The starting design is a 69-residue minibinder with three helices, set against an NAD(P)-binding domain-containing protein from Helicobacter pylori.

Target: MEILQFIGYGNMAQAILEGAHEILSKRFILEVTGRNPEKIAPFLQEKNIQAQIVPYKDAIDIHQKFVFLLFKPYNLKDFNYQGQAKSVLSALAGVGFEALSNAINSLHYLKCMPNIASKFAL

Starting binder: EFTEEEEEIIEETLEELKEYVDFDKEEAKEEVKEDLKEVKKKLGGFIFPVILSALIKLIILNKYKIKPN

The binder's third helix lies along a hydrophobic surface, with its Leu58 among the target's Leu4, Leu24, Phe28, Phe68 and Leu89. The second helix runs past target Gly19 to Arg27, the first reaches target Pro114 to Ile116, and the tail rests on target His108. All structures and binding outcomes here come from prediction, not measurement. Each step edits the template, meaning the best design so far.

## Step 1: positions 57 and 62

What does Lys57→Glu/Asn62→Tyr do in the third helix? It comes out behind in the prediction. Both new side chains still touch the target, but position 57 loses its hydrogen bond to the backbone of target Lys111, and position 62 loses its bond to the backbone of target Arg27. Those anchors may matter: glutamate cannot donate a hydrogen bond as lysine does, and tyrosine's donor sits much farther out than asparagine's.

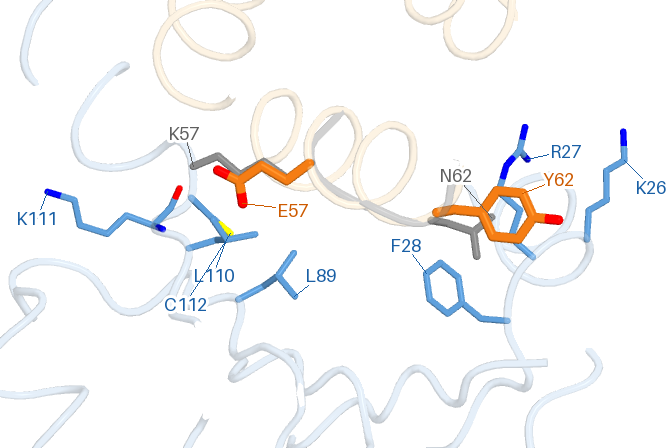
Lys57→Glu/Asn62→Tyr near target Arg27, Phe28, Leu110 and Lys111, with old side chains gray, new ones orange and target residues blue. Here and below, any dashes link polar atoms that lie close in one sampled model; only those that persist from model to model count as bonds in the text.

## Step 2: positions 12 and 53

How does Glu12→Leu/Ser53→Asn fare? The pair is expected to help and becomes the template. In the first helix, binder Leu12 trades glutamate's hydrogen bonds with target Asn115 for nonpolar contact with target Ile116. In the third, binder Asn53 reaches farther than serine and bonds to the backbone of target Met113. Binder Glu8 also gains a salt bridge to target Lys119. Either edit could be responsible.

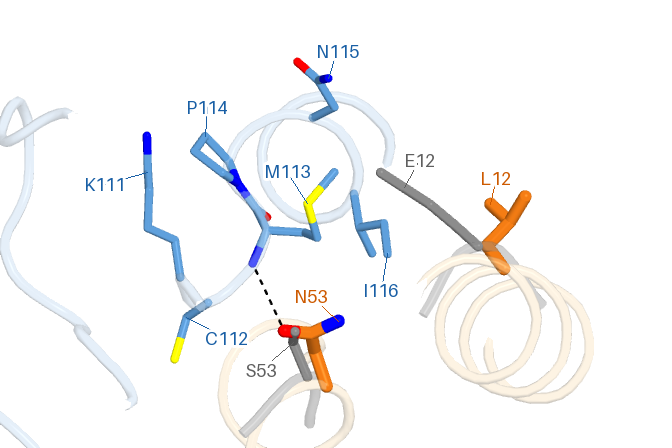
Glu12→Leu/Ser53→Asn beside target Met113, Pro114, Asn115 and Ile116.

## Step 3: positions 38 and 69

What follows from Glu38→Asn/Asn69→Val, in the second helix and tail? The prediction puts it behind the template. Binder position 38 has no lasting target contact either way, and position 69 only grazes target His108. Some packing fades elsewhere, but the edited residues' own contacts do not explain the result.

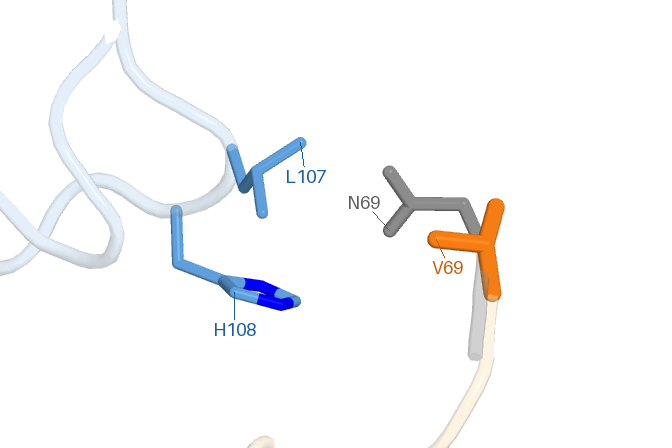
Asn69→Val near target Leu107 and His108.

## Step 4: positions 16 and 53

Does Glu16→Asp/Asn53→Asp change anything? It comes out level in the prediction, so the template stays. Binder position 16 gives up only a faint touch on target Lys111. Binder Asp53 loses target Ile116 but keeps the backbone bond to Met113, suggesting that either short polar side chain can serve here.

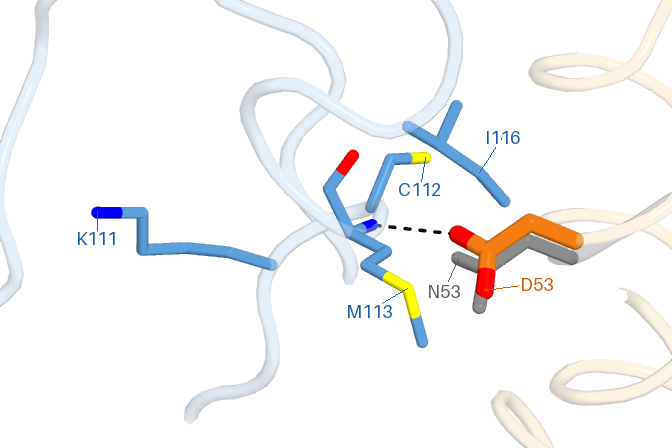
Asn53→Asp beside target Cys112, Met113 and Ile116.

## Step 5: positions 8 and 16

What about Glu8→Ala/Glu16→Val in the first helix? This is expected to hurt badly. Binder Ala8 cannot keep the salt bridge to target Lys119, and Val16 finds no stable partner. That bridge also vanished in step 4 without a penalty, so it is probably not the whole explanation. Valine's poorer fit to helices may contribute.

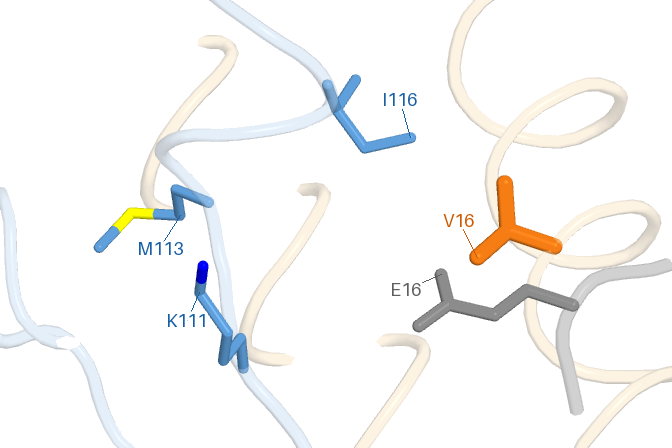
Glu16→Val near target Lys111, Met113 and Ile116.

## Step 6: positions 13 and 67

Where does Thr13→Ile/Lys67→Asp land? It comes out behind in the prediction. In the first helix, binder position 13 loses a glancing contact with target Ile116, while tail position 67 still just brushes target His108. Binder Asn53 loses its bond to target Met113, so the cost may be indirect.

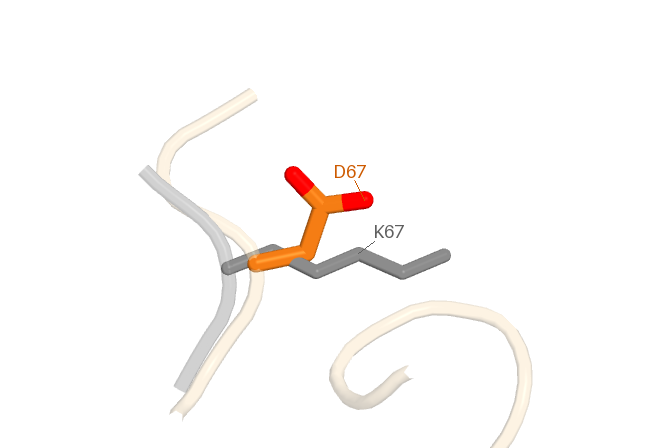
Lys67→Asp, with no target residue near enough to be drawn.

## Step 7: positions 31 and 55

How is Glu31→Thr/Leu55→Phe received? The prediction leaves it far behind. Short, neutral threonine removes a salt bridge from the binder's second helix to target Arg27. In the third helix, Phe55 keeps target Ala20 but exchanges Leu24 for Ile16. Binder Val39 also comes away from target Ile23, so the ring may be crowding the neighboring helix, though the lost charge could matter as much.

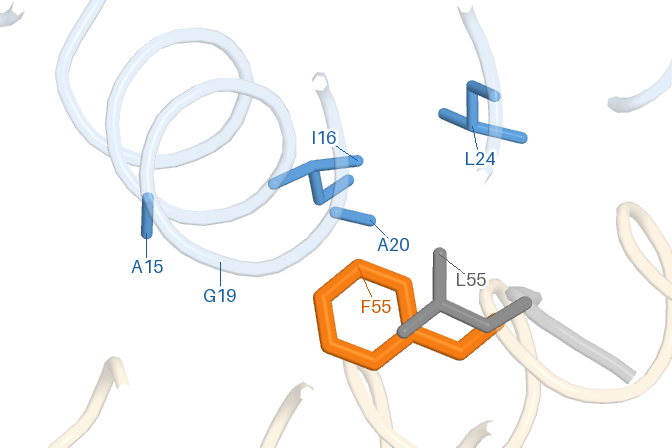
Leu55→Phe among target Ile16, Ala20 and Leu24.

## Step 8: positions 5 and 54

What happens with Glu5→Phe/Ala54→Tyr? It is expected to hurt severely, and the complex cannot be placed with confidence. In the template, binder Glu5 lies against target Phe120 and Ala54 against target Phe68. Alanine in the middle of the third helix's binding face may leave no room for a ring, but there are no reliable new contacts to check.

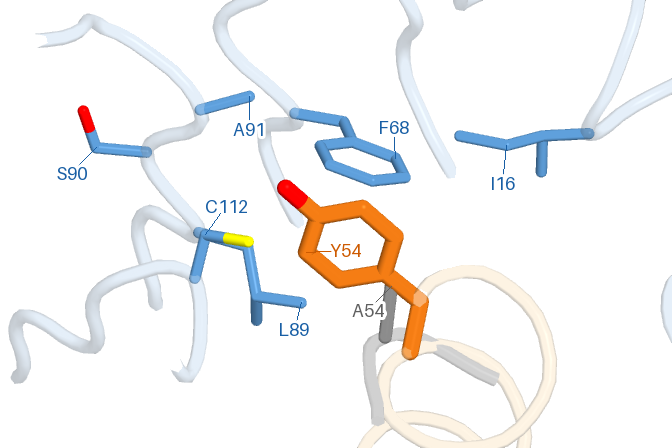
Ala54→Tyr near target Phe68, Leu89 and Cys112.

## Step 9: positions 35 and 66

What comes of Asp35→Phe/Ile66→Val? The pair falls well behind in the prediction. Binder Phe35 still meets target Ile23 but cannot form aspartate's salt bridge with target Arg27. In the tail, the smaller Val66 stays on target His108. Removing another acid beside the arginine is a plausible cost, though the edits are not separated.

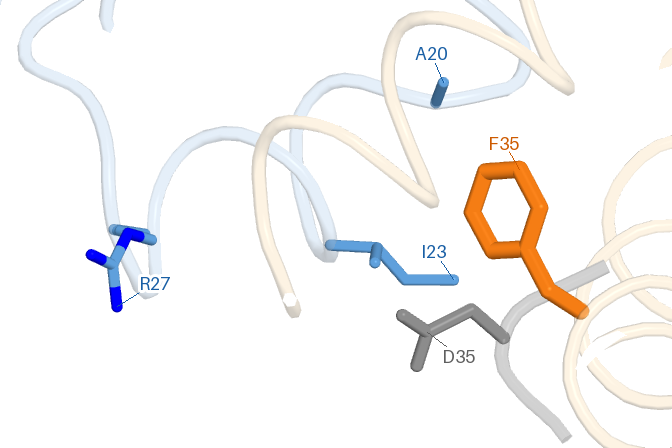
Asp35→Phe beside target Ile23 and Arg27.

## Step 10: positions 63 and 66

What is the effect of Lys63→Glu/Ile66→Phe? It is expected to help greatly, and both edits enter the template. On the third helix, a lysine that hardly reached the like-charged target Arg27 becomes a glutamate that forms a salt bridge with it. Binder Phe66 keeps target His108 and spreads onto Ser87. Complementary charge and a broader packing surface are both reasonable explanations.

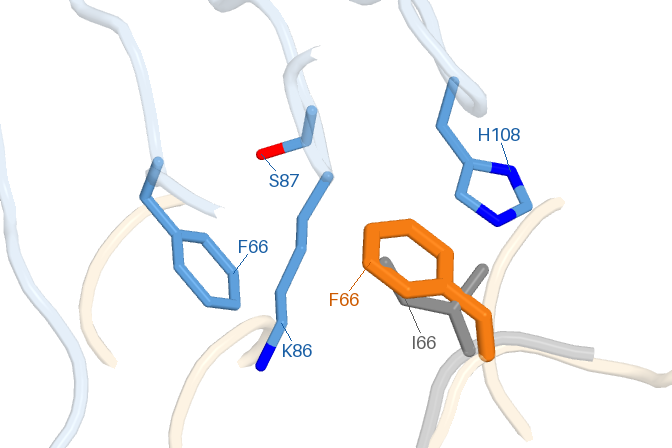
Binder Ile66→Phe near target Phe66, Ser87 and His108.

## Step 11: positions 54 and 58

How does the third helix take Ala54→Gln/Leu58→Val? This comes out far behind in the prediction. Binder Gln54 gains a hydrogen bond to the backbone of target Ser90, but the shorter Val58 loses target Leu4, Leu24 and Leu89 while picking up Phe28. Binder Asn53 and Asn62 both lose their backbone bonds to the target. An underfilled pocket, crowding at 54, or both may unseat the helix.

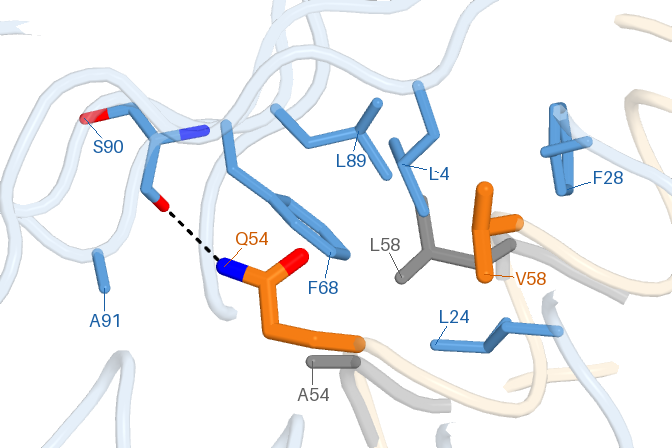
Ala54→Gln/Leu58→Val among target Leu4, Leu24, Phe68, Leu89 and Ser90.

## Step 12: positions 62 and 66

What does Asn62→Asp/Phe66→Ile bring? It is expected to hurt considerably. Binder Asp62 gains a salt bridge with target Arg27 but, lacking asparagine's amide donor, loses the bond to that residue's backbone. Binder Ile66 no longer reaches target Ser87. The added charge pair apparently cannot make up for these losses.

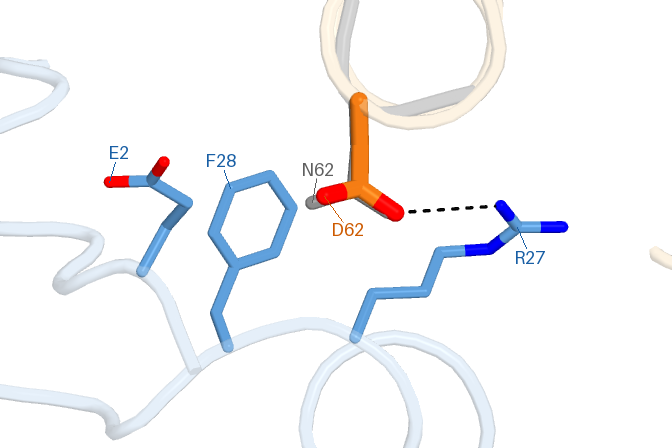
Asn62→Asp near target Glu2, Arg27 and Phe28.

## Step 13: positions 35 and 61

And Asp35→Glu/Leu61→Val? The prediction is essentially unchanged, and the template is kept. Binder Glu35 leaves target Ile23 but preserves the bridge to Arg27, which suggests that charge matters more than length here. On the third helix, Val61 moves from target Leu110 to target Phe66, while the binder's Leu17 and Phe66 take over Leu110.

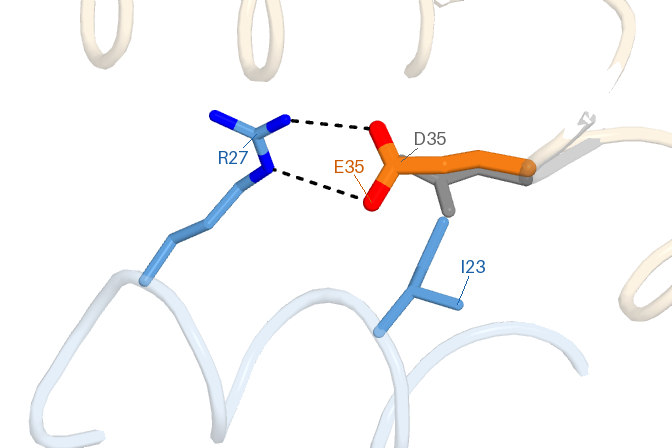
Asp35→Glu beside target Ile23 and Arg27.

## Step 14: positions 39 and 66

How does Val39→Phe/Phe66→Tyr compare? It trails by a wide margin in the prediction. Binder Phe39 touches the same target Gly19, Ala20 and Ile23 as valine, and binder Tyr66 even adds a hydrogen bond to target Ser87. These contacts do not explain the drop. Binder Asp35 does leave target Ile23, so the bulkier residue at 39 may prop the second helix away.

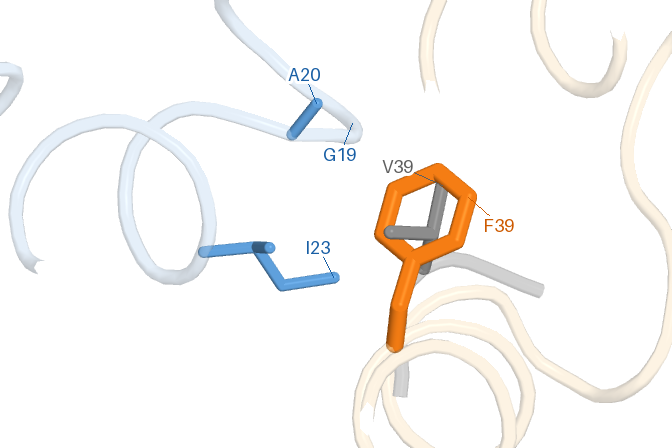
Val39→Phe against target Gly19, Ala20 and Ile23.

## Step 15: positions 39 and 43

What does Val39→Asn/Leu43→Gln do in the second helix? It is expected to hurt heavily, and no trustworthy binding arrangement emerges. In the template, binder Val39 and Leu43 cover the surface around target Gly19. Polar amides there would probably shed water without finding enough hydrogen-bond partners in return.

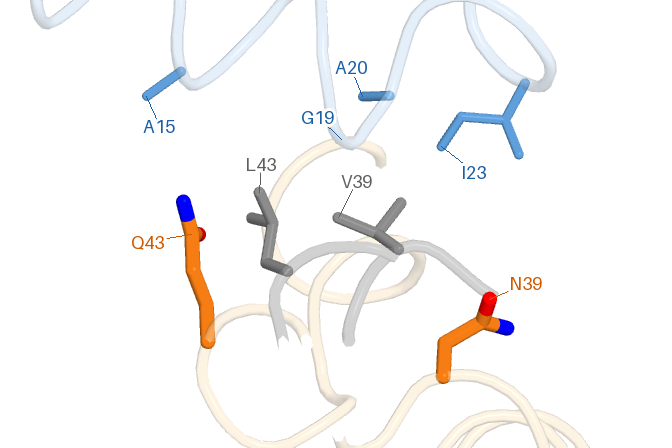
Val39→Asn/Leu43→Gln laid onto the template's pose, near target Gly19, Ala20 and Ile23.

## Step 16: positions 5 and 16

How does the first helix respond to Glu5→Ile/Glu16→Pro? The variant comes out a long way behind in the prediction. Binder Ile5 keeps target Phe120, while Pro16 loses the faint contact with target Lys111. Proline lacks the backbone hydrogen a helix needs, and a kink could explain why binder Tyr20, a turn away, leaves target Leu110.

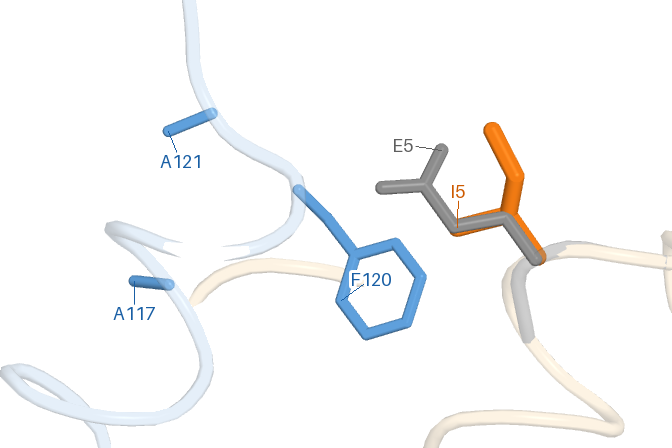
Glu5→Ile near target Ala117, Phe120 and Ala121.

## Step 17: positions 42 and 63

What results from Lys42→Glu/Glu63→Lys? It comes out about even in the prediction, leaving the template in place. Binder Glu42 now faces a like charge at target Glu22, its former salt-bridge partner, and binder Lys63 loses target Arg27. Both bridges seem dispensable. This hints that binder Phe66 supplied more of the gain in step 10, although no variant isolates it.

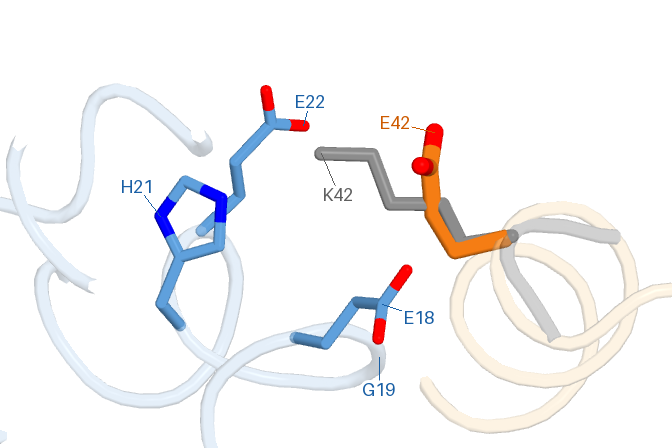
Lys42→Glu near target Gly19 and Glu22.

## Step 18: positions 58 and 66

Where does Leu58→Phe/Phe66→Arg leave the design? The edits are expected to hurt substantially. Binder Phe58 remains in the pocket but swaps target Leu24 for Phe28, and nearby binder Asn62 loses its hold on target Arg27. Binder Arg66 keeps target His108 but loses Ser87. As with valine at 58, a different shape may shift the helix, and the missing ring at 66 may add to the cost.

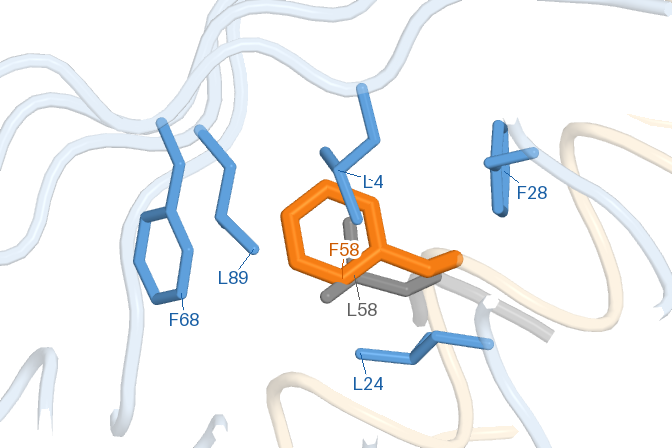
Leu58→Phe among target Leu4, Leu24, Phe28, Phe68 and Leu89.

## Step 19: positions 55 and 61

What does Leu55→Val/Leu61→Ile do in the third helix? It comes out ahead in the prediction and becomes the template. Binder Val55 keeps target Ala20 while releasing Leu24, and Ile61 shifts from target Leu110 to target Phe66. The binder's Leu17 and Phe66 cover Leu110, and its Leu43 gains target Glu18. Much of this rearrangement also appeared in step 13 without benefit, so the gain may come from less bulk at 55 or from isoleucine's fuller shape at 61.

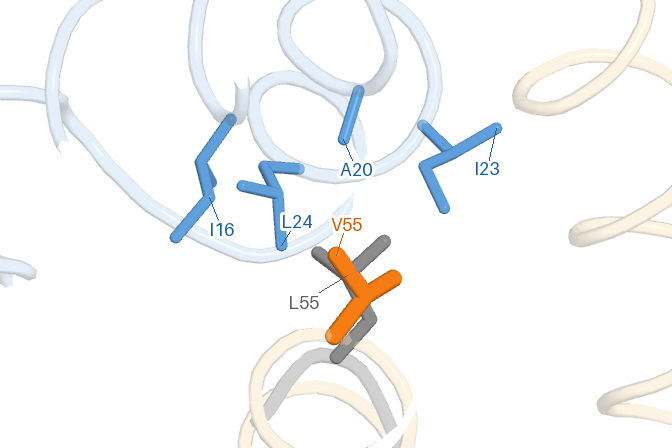
Leu55→Val near target Ile16, Ala20, Ile23 and Leu24.

## What the target favors

The best design carries Glu12→Leu/Ser53→Asn, Lys63→Glu/Ile66→Phe and Leu55→Val/Leu61→Ile. It comes out far ahead of the start in the prediction, with a confidently modelled interface.

Final binder: EFTEEEEEIIELTLEELKEYVDFDKEEAKEEVKEDLKEVKKKLGGFIFPVILNAVIKLIIINEYKFKPN

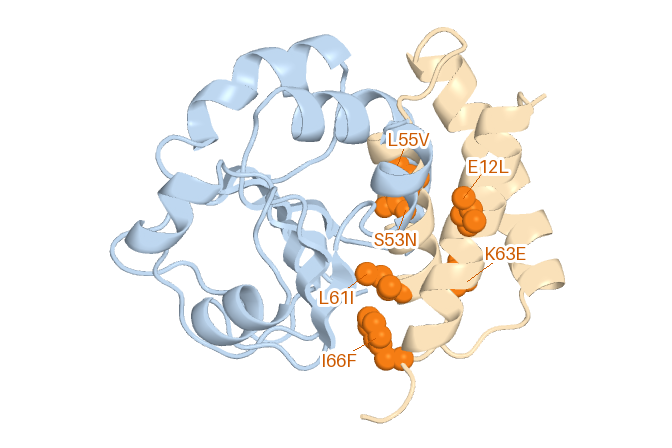
The final complex, with the target pale blue, the binder pale orange and side chains that differ from the start as orange spheres.

Because edits came in pairs, each preference is an inference. The predictions favor a closely fitted third helix: leucine at binder position 58 in the pocket of target Leu4, Leu24, Phe68 and Leu89, alanine at 54, valine at 55 and isoleucine at 61. Around this core, they favor Lys57, Asn62 and a short polar residue at 53, all hydrogen-bonded to the target's backbone.

They also favor aliphatic residues at binder positions 39 and 43 over target Gly19, leucine at 12 against target Ile116, and phenylalanine at 66 across target Ser87, His108 and Leu110. Acids at binder positions 31 and 35 appear to suit target Arg27, while the charges at 42 and 63 seem to matter less.

The predictions argue against rings at binder positions 39, 54, 55 and 58, a shortened side chain at 58, polar amides at 39 and 43 together, and proline within the first helix. They do not reliably reward an extra hydrogen bond or salt bridge when the surrounding fit is disturbed.